Q: The target is a nuclear transport factor 2 family protein from Frankiaceae.

Target sequence: MAVFHSAATAAAGTGTDQLVHRLLAAVGGGNWDELSEILHPEFTITEPRSLPWGGVHIGIGSYITLMTAIVGMFDLDFRTEWLLRQGDRMILRATVTFTDRATGNNVAMPTVELFTISGGLLRASEVYFADTAALLALLPSAG

Starting minibinder: MNKKKKKEGREAYEEAVELAKKWRNSDDKIPFSEADIKFLKYLGDYFGDEDDEDLEELIKEISE

The two are predicted to dock like this:
Amino acid sequence: MAVFHSAATAAAGTGTDQLVHRLLAAVGGGNWDELSEILHPEFTITEPRSLPWGGVHIGIGSYITLMTAIVGMFDLDFRTEWLLRQGDRMILRATVTFTDRATGNNVAMPTVELFTISGGLLRASEVYFADTAALLALLPSAG
Amino acid sequence: MNKKKKKEGREAYEEAVELAKKWRNSDDKIPFSEADIKFLKYLGDYFGDEDDEDLEELIKEISE
Repeated sequence: MAVFHSAATAAAGTGTDQLVHRLLAAVGGGNWDELSEILHPEFTITEPRSLPWGGVHIGIGSYITLMTAIVGMFDLDFRTEWLLRQGDRMILRATVTFTDRATGNNVAMPTVELFTISGGLLRASEVYFADTAALLALLPSAG
Repeated sequence: MNKKKKKEGREAYEEAVELAKKWRNSDDKIPFSEADIKFLKYLGDYFGDEDDEDLEELIKEISE
């Protein structure tokens, strides 16, 4: 089952240059079996702390659980704008649209993810949403 | 319409709970973090499963 809609542009380059594009395709399509070839076993994603899922998530199992759970709340549209690499670091710039499944209300915003590569695999991601307040406003009063 | 979309969201949440059980029992046994536990508890409240014994058992097991 697809996790999110993605319009990815093929990156120039080979080898580890493709890891982020492969990740987006695999997650967007729900192809979890591919993740061991993309993500380090201890892959760590850090989400903005103000969100219900904010904080540090460690491991492929945690990552799959997180992504599946988020789409319980939202329909996601993830549009990649550009990807830059320097050494073992990559920066993903995208626009993400969150659509609340209960109301149909949505918000779109710029996002940046900072990736680290280690041992030929994605080792870490730090996620930055341009406007976490606007995203929280879509949620029912979670307290 | 809202009922249909909320049902689809609940199904994704229930799938996430089953995935957490699967990965918690796998050979890779990386402990779930405080962020994972926080989010699962939040979702339990969000979907009205506050007294769900399956979820409470899972949270207890992954909080070790």

A: All the structures and binding outcomes here are computer predictions, not measurements.

Q: What does E56N do in the first trial?

A: It is expected to enhance affinity, and the mutant becomes the template for further mutations. Neither Glu56 nor Asn56, in the binder's third helix, makes steady contact with the target. The mutation removes a negative charge, but the contacts do not explain the gain.

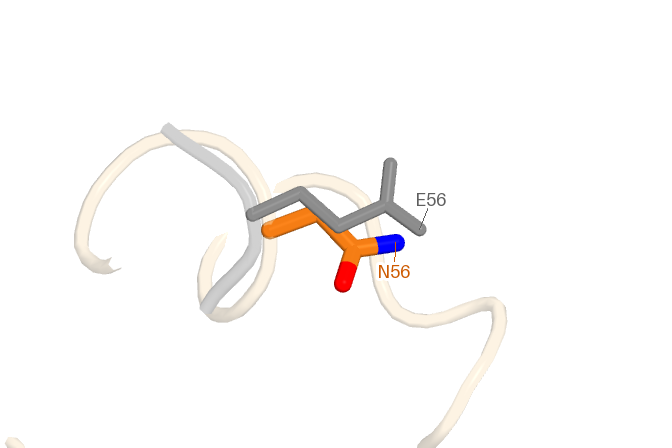
E56N, with no target residue near enough to draw; close-ups show the old side chain in gray, the new in orange and target residues in blue. In every panel, a dashed line is a polar contact in that particular model; the text goes by what most predictions agree on, which may be fewer bonds.

Q: How does F47V fare?

A: Predicted affinity is much lower. Phe47, in the binder's second helix, rests against the target's Gly72, while valine makes no lasting contact. Glycine leaves backbone exposed, which a broad ring can probably cover better. The binder's Tyr46 gains a hydrogen bond to target Asp100, but its Lys38 loses one to the backbone of target Leu51.

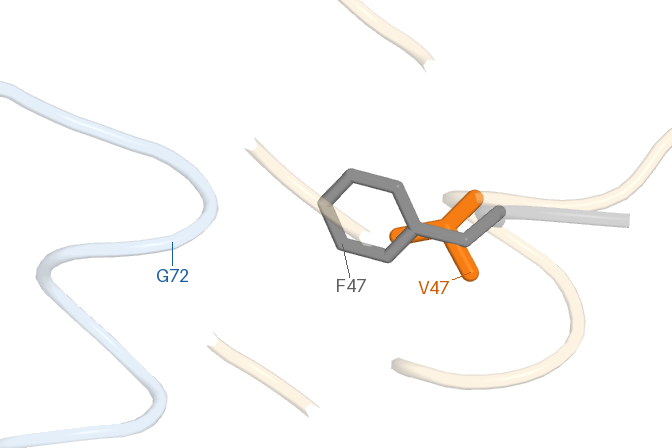
F47V beside the target's Gly72.

Q: And Y42L, in the same helix?

A: It is predicted to be very harmful. The binder's Tyr42 lies against the target's Pro52 and Met73, both good partners for an aromatic ring. With leucine the complex cannot be modelled reliably, so the need for that ring is an inference.

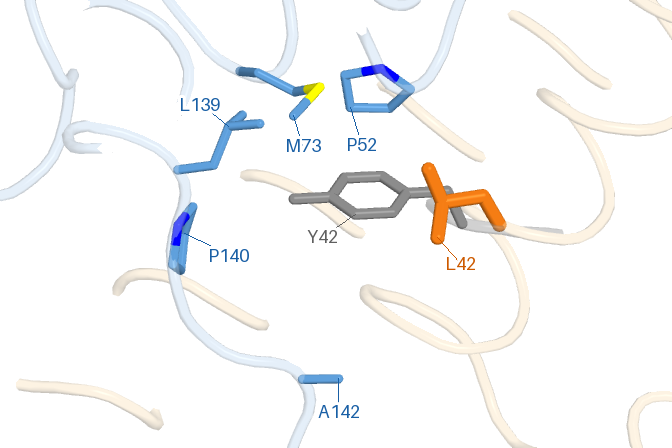
Y42L with target residues Pro52, Met73, Leu139 and Pro140.

Q: What about E15I?

A: It is expected to reduce affinity sharply. Glu15, in the binder's first helix, touches the target's Met1 and Thr68; isoleucine keeps only Thr68. The binder's Ala12 trades target Met1 and Val71 for Gly72, its Ala16 leaves Thr68, and its Lys5 gains contacts with target Asp100 and Pro140. The branched side chain may shift how the helix sits.

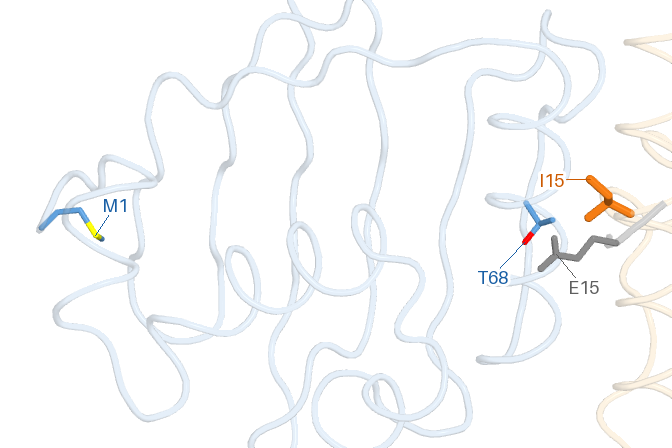
E15I near the target's Met1 and Thr68.

Q: What happens with I30K?

A: It is predicted to diminish binding greatly. From the loop between the binder's first two helices, Ile30 nestles against the target's Glu42, Ile58 and Gly59. Lysine makes no stable contact, even though it could in principle pair with Glu42. This spot seems to favor nonpolar packing over charge.

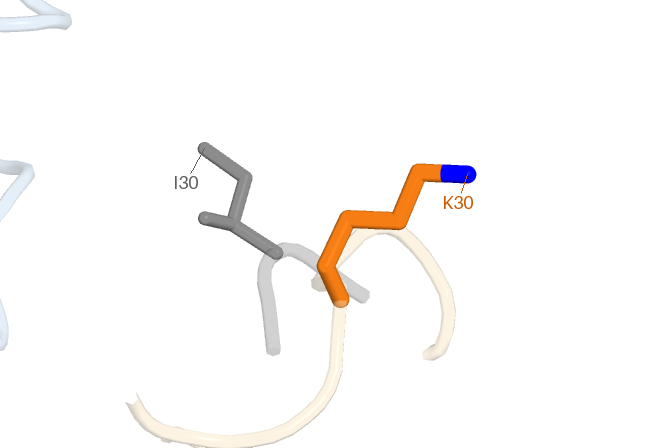
I30K, with the old binder laid onto the new pose and no target residue close enough to show.

Q: How does A20V compare with the template?

A: Its predicted affinity is far lower. Both residues, in the binder's first helix, only graze the target's Thr65. Elsewhere, the binder's Ala12 loses target Met1 and its Ile30 loses target Gly59. Valine is bulkier and less suited to helices, so it may disturb the binder's shape.

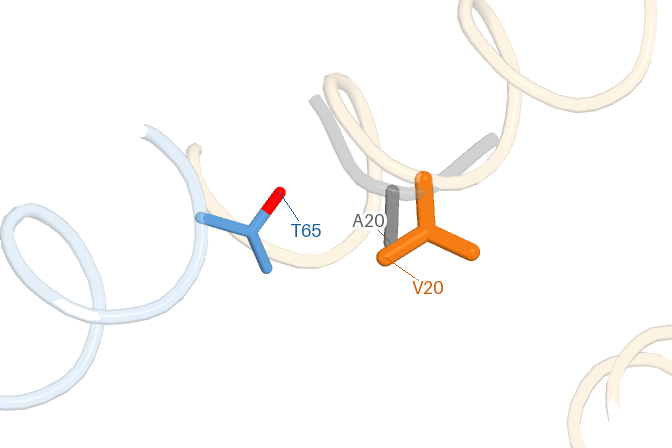
A20V next to the target's Thr65.

Q: What comes of K6F?

A: It is predicted to be harmful. Lys6, early in the binder's first helix, brushes the target's Arg101, whereas phenylalanine settles against Ala102. The binder's Lys5 gains a salt bridge to target Asp75 but sits close to the like-charged Arg101, and its Ile30 loses target Gly59. Those costs may outweigh the new contacts.

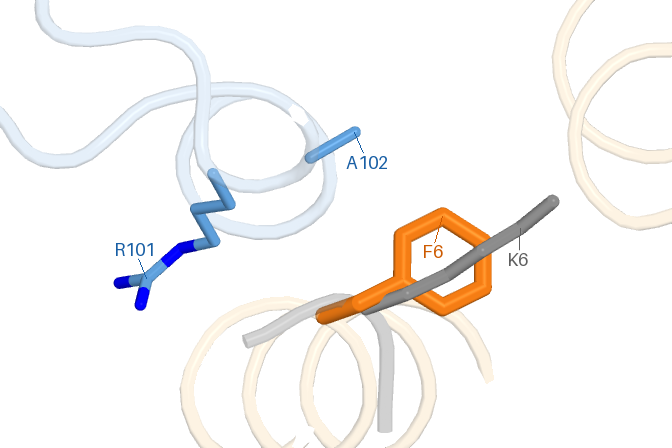
K6F with the target's Arg101 and Ala102.

Q: And F39I?

A: Affinity is expected to drop steeply. Phe39, in the binder's second helix, fills a hydrophobic pocket formed by the target's Pro52, Trp53, Leu66, Ala69, Ile70 and Met73. Isoleucine yields no dependable pose. It is hydrophobic too, but probably too small and branched to replace the flat ring.

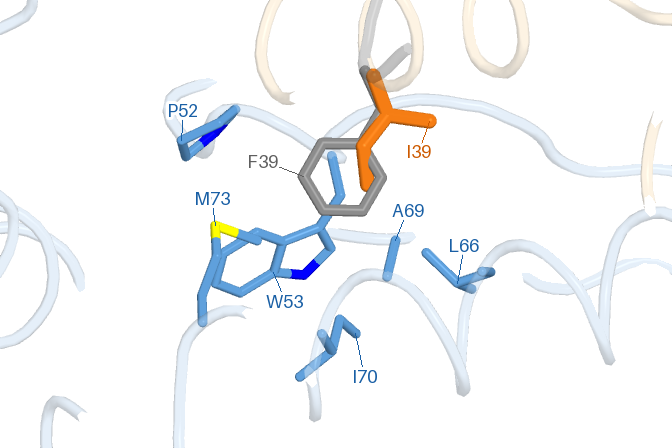
F39I among target residues Pro52, Trp53, Leu66, Ala69, Ile70 and Met73.

Q: What does L43Y do?

A: It is predicted to diminish binding severely. One turn further along the binder's helix, Leu43 leans on the target's Met73. With tyrosine, the binder's placement becomes uncertain. A longer, rigid side chain with a hydroxyl may not fit this nonpolar spot.

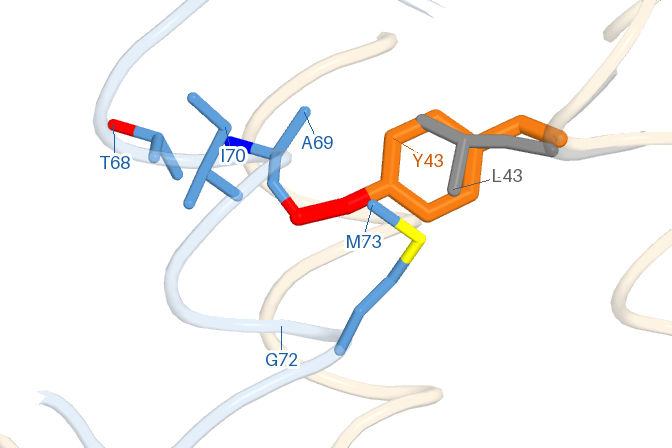
L43Y near target residues Thr68, Ala69, Ile70, Gly72 and Met73.

Q: How about Y46W?

A: Predicted affinity is much lower. Tyr46, also in the binder's second helix, touches the target's Met73 and Pro140, but tryptophan retains only Pro140. The hydrogen bond from binder Lys38 to the backbone of target Leu51 also goes. The larger ring system seems to fit less well.

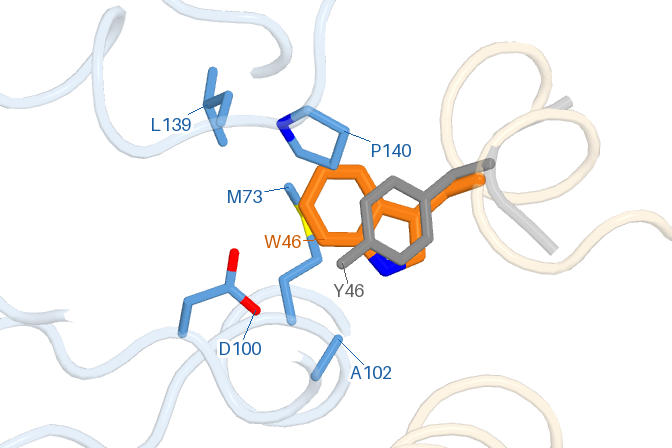
Y46W with target residues Met73, Asp100, Ala102, Leu139 and Pro140.

Q: What is the outcome for L19M?

A: It is expected to reduce affinity substantially. Leu19, in the binder's first helix, spans the target's Ile64 and Thr68. Methionine holds only Ile64, and binder Ala12 loses target Met1. A flexible, unbranched chain may cover this helical surface less snugly.

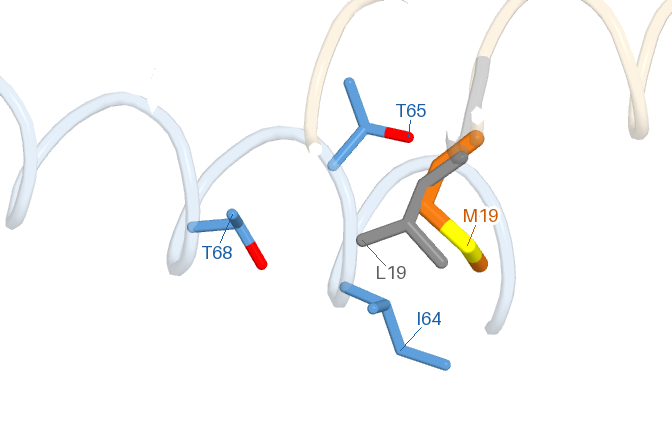
L19M beside the target's Ile64, Thr65 and Thr68.

Q: And F39H?

A: It is predicted to be very harmful. Where the binder's Phe39 fills the pocket around target Trp53 and Met73, histidine gives no trustworthy pose. It keeps a ring, but a smaller, polar one. Taken with F39I, this suggests the pocket needs both size and hydrophobicity.

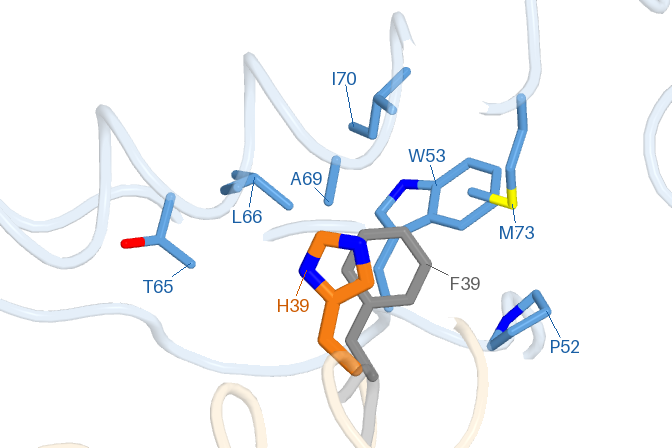
F39H among target residues Pro52, Trp53, Thr65, Leu66, Ala69, Ile70 and Met73.

Q: What about K5Q?

A: Predicted affinity falls a long way. Lys5, near the start of the binder, lies against the target's Arg101, while glutamine only skims Arg101 and Ala102. Lysine's longer chain or its charge may matter, though so small a change in contacts hardly accounts for the drop.

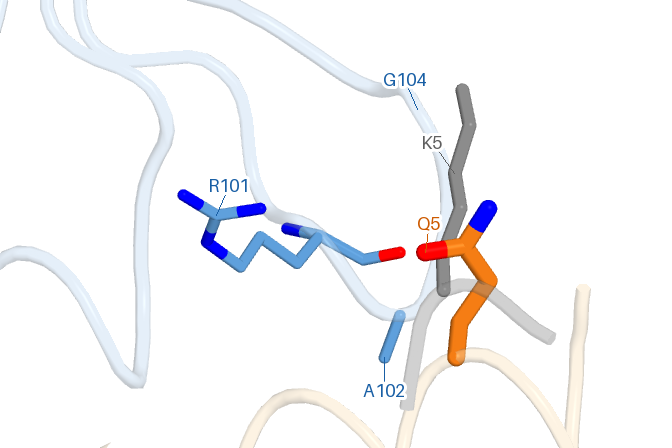
K5Q near the target's Arg101, Ala102 and Gly104.

Q: How does A16N turn out?

A: It is predicted to diminish binding strongly. Ala16, in the binder's first helix, sits tight against the target's Thr68 and Ala69, whereas asparagine scarcely reaches Thr68. The binder's Ala12 loses target Met1 and Val71, and its Glu15 loses Thr68. A larger, polar group probably pushes the helices apart.

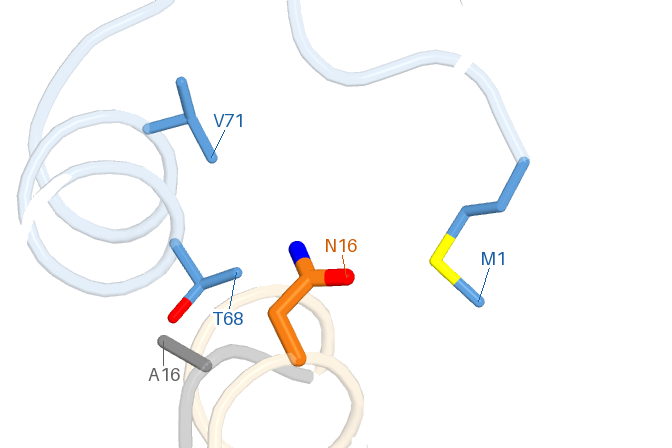
A16N with the target's Met1, Thr68 and Val71, the old binder overlaid on the new pose.

Q: What does A12K do?

A: It is predicted to boost binding, and joins E56N in the template. Ala12, in the binder's first helix, contacts the target's Met1 and Val71. Lysine keeps Val71, which suits its nonpolar stem, and binder Lys5 gains a salt bridge to target Asp75. That bridge may help, although it also appears with K6F, so it guarantees nothing.

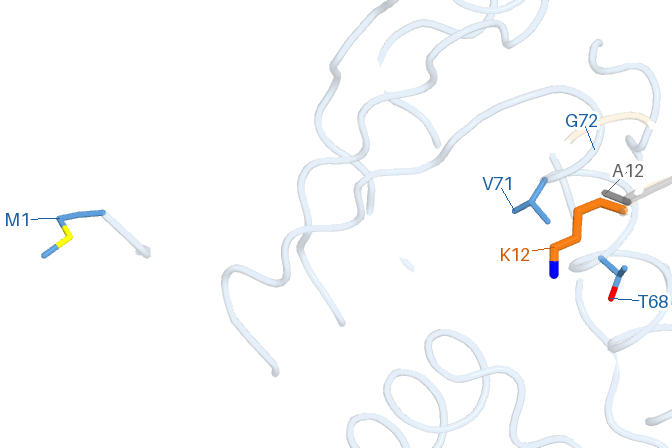
A12K with target residues Met1, Thr68, Val71 and Gly72.

Q: And W23L?

A: Predicted affinity is higher, so the template takes on this mutation too. Trp23, late in the binder's first helix, rests on the target's Gly61, and so does leucine, while binder Leu19 loses target Ile64. The smaller side chain may let the helix settle better, but no new contact explains the gain.

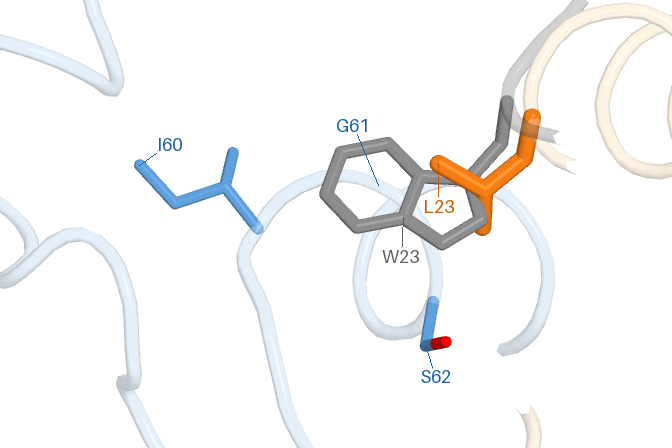
W23L beside the target's Ile60, Gly61 and Ser62.

Q: What about L19I?

A: It is predicted to be harmless, with affinity about unchanged, and the template keeps leucine. The binder's Leu19 now touches the target's Thr65 and Thr68. Isoleucine keeps only Thr65, while binder Lys12 picks up target Met1. Losing Thr68 is therefore not always costly. Branching may explain the difference from methionine, though L19M belongs to an earlier template.

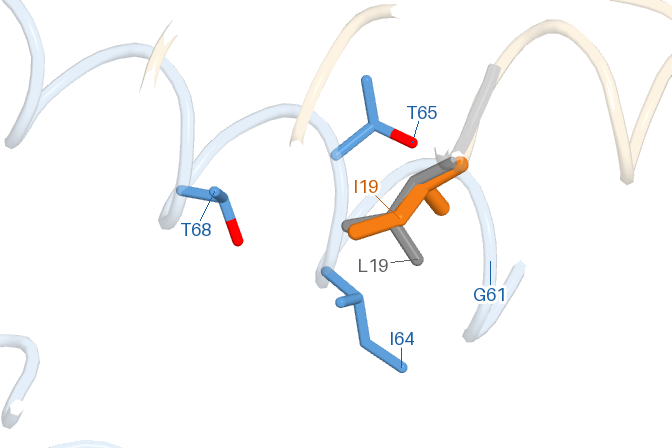
L19I with target residues Gly61, Ile64, Thr65 and Thr68.

Q: Which design is best overall?

A: The one carrying E56N, A12K and W23L. Its predicted affinity is far higher than the starting design's, and its interface is modelled with confidence.

Final sequence: MNKKKKKEGREKYEEAVELAKKLRNSDDKIPFSEADIKFLKYLGDYFGDEDDEDLNELIKEISE

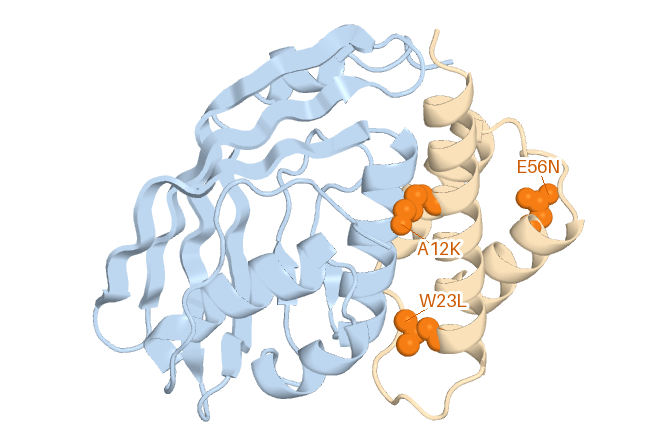
The final complex, with the target in pale blue, the binder in pale orange and the changed side chains as orange spheres.

Q: What does this target want from a binder?

A: The predictions favor a closely fitted hydrophobic core on the binder's second helix. Phe39 fills the pocket, Tyr42 and Tyr46 lie against target Met73 and neighboring prolines, Leu43 meets Met73, and Phe47 covers target Gly72. The binder's loop favors nonpolar Ile30 against target Ile58.

Along the binder's first helix, the predictions favor small residues at 16 and 20, leucine or isoleucine at 19, leucine at 23, glutamate at 15, and lysine at 5, 6 and 12. Away from the interface, asparagine is preferred to glutamate at 56.

Polar contacts border the core. The binder's Lys5 and Glu8 pair with target Asp75 and Arg101, its Asp36 hydrogen-bonds to target His57 and Ser62, and its Ser33 and Lys38 bond to the target's backbone. Of these, only Lys5 is tested by mutation.

The predictions argue against shrinking the core aromatics, enlarging positions 43 or 46, putting polar groups at 30 or 39, and crowding the alanines at 16 and 20.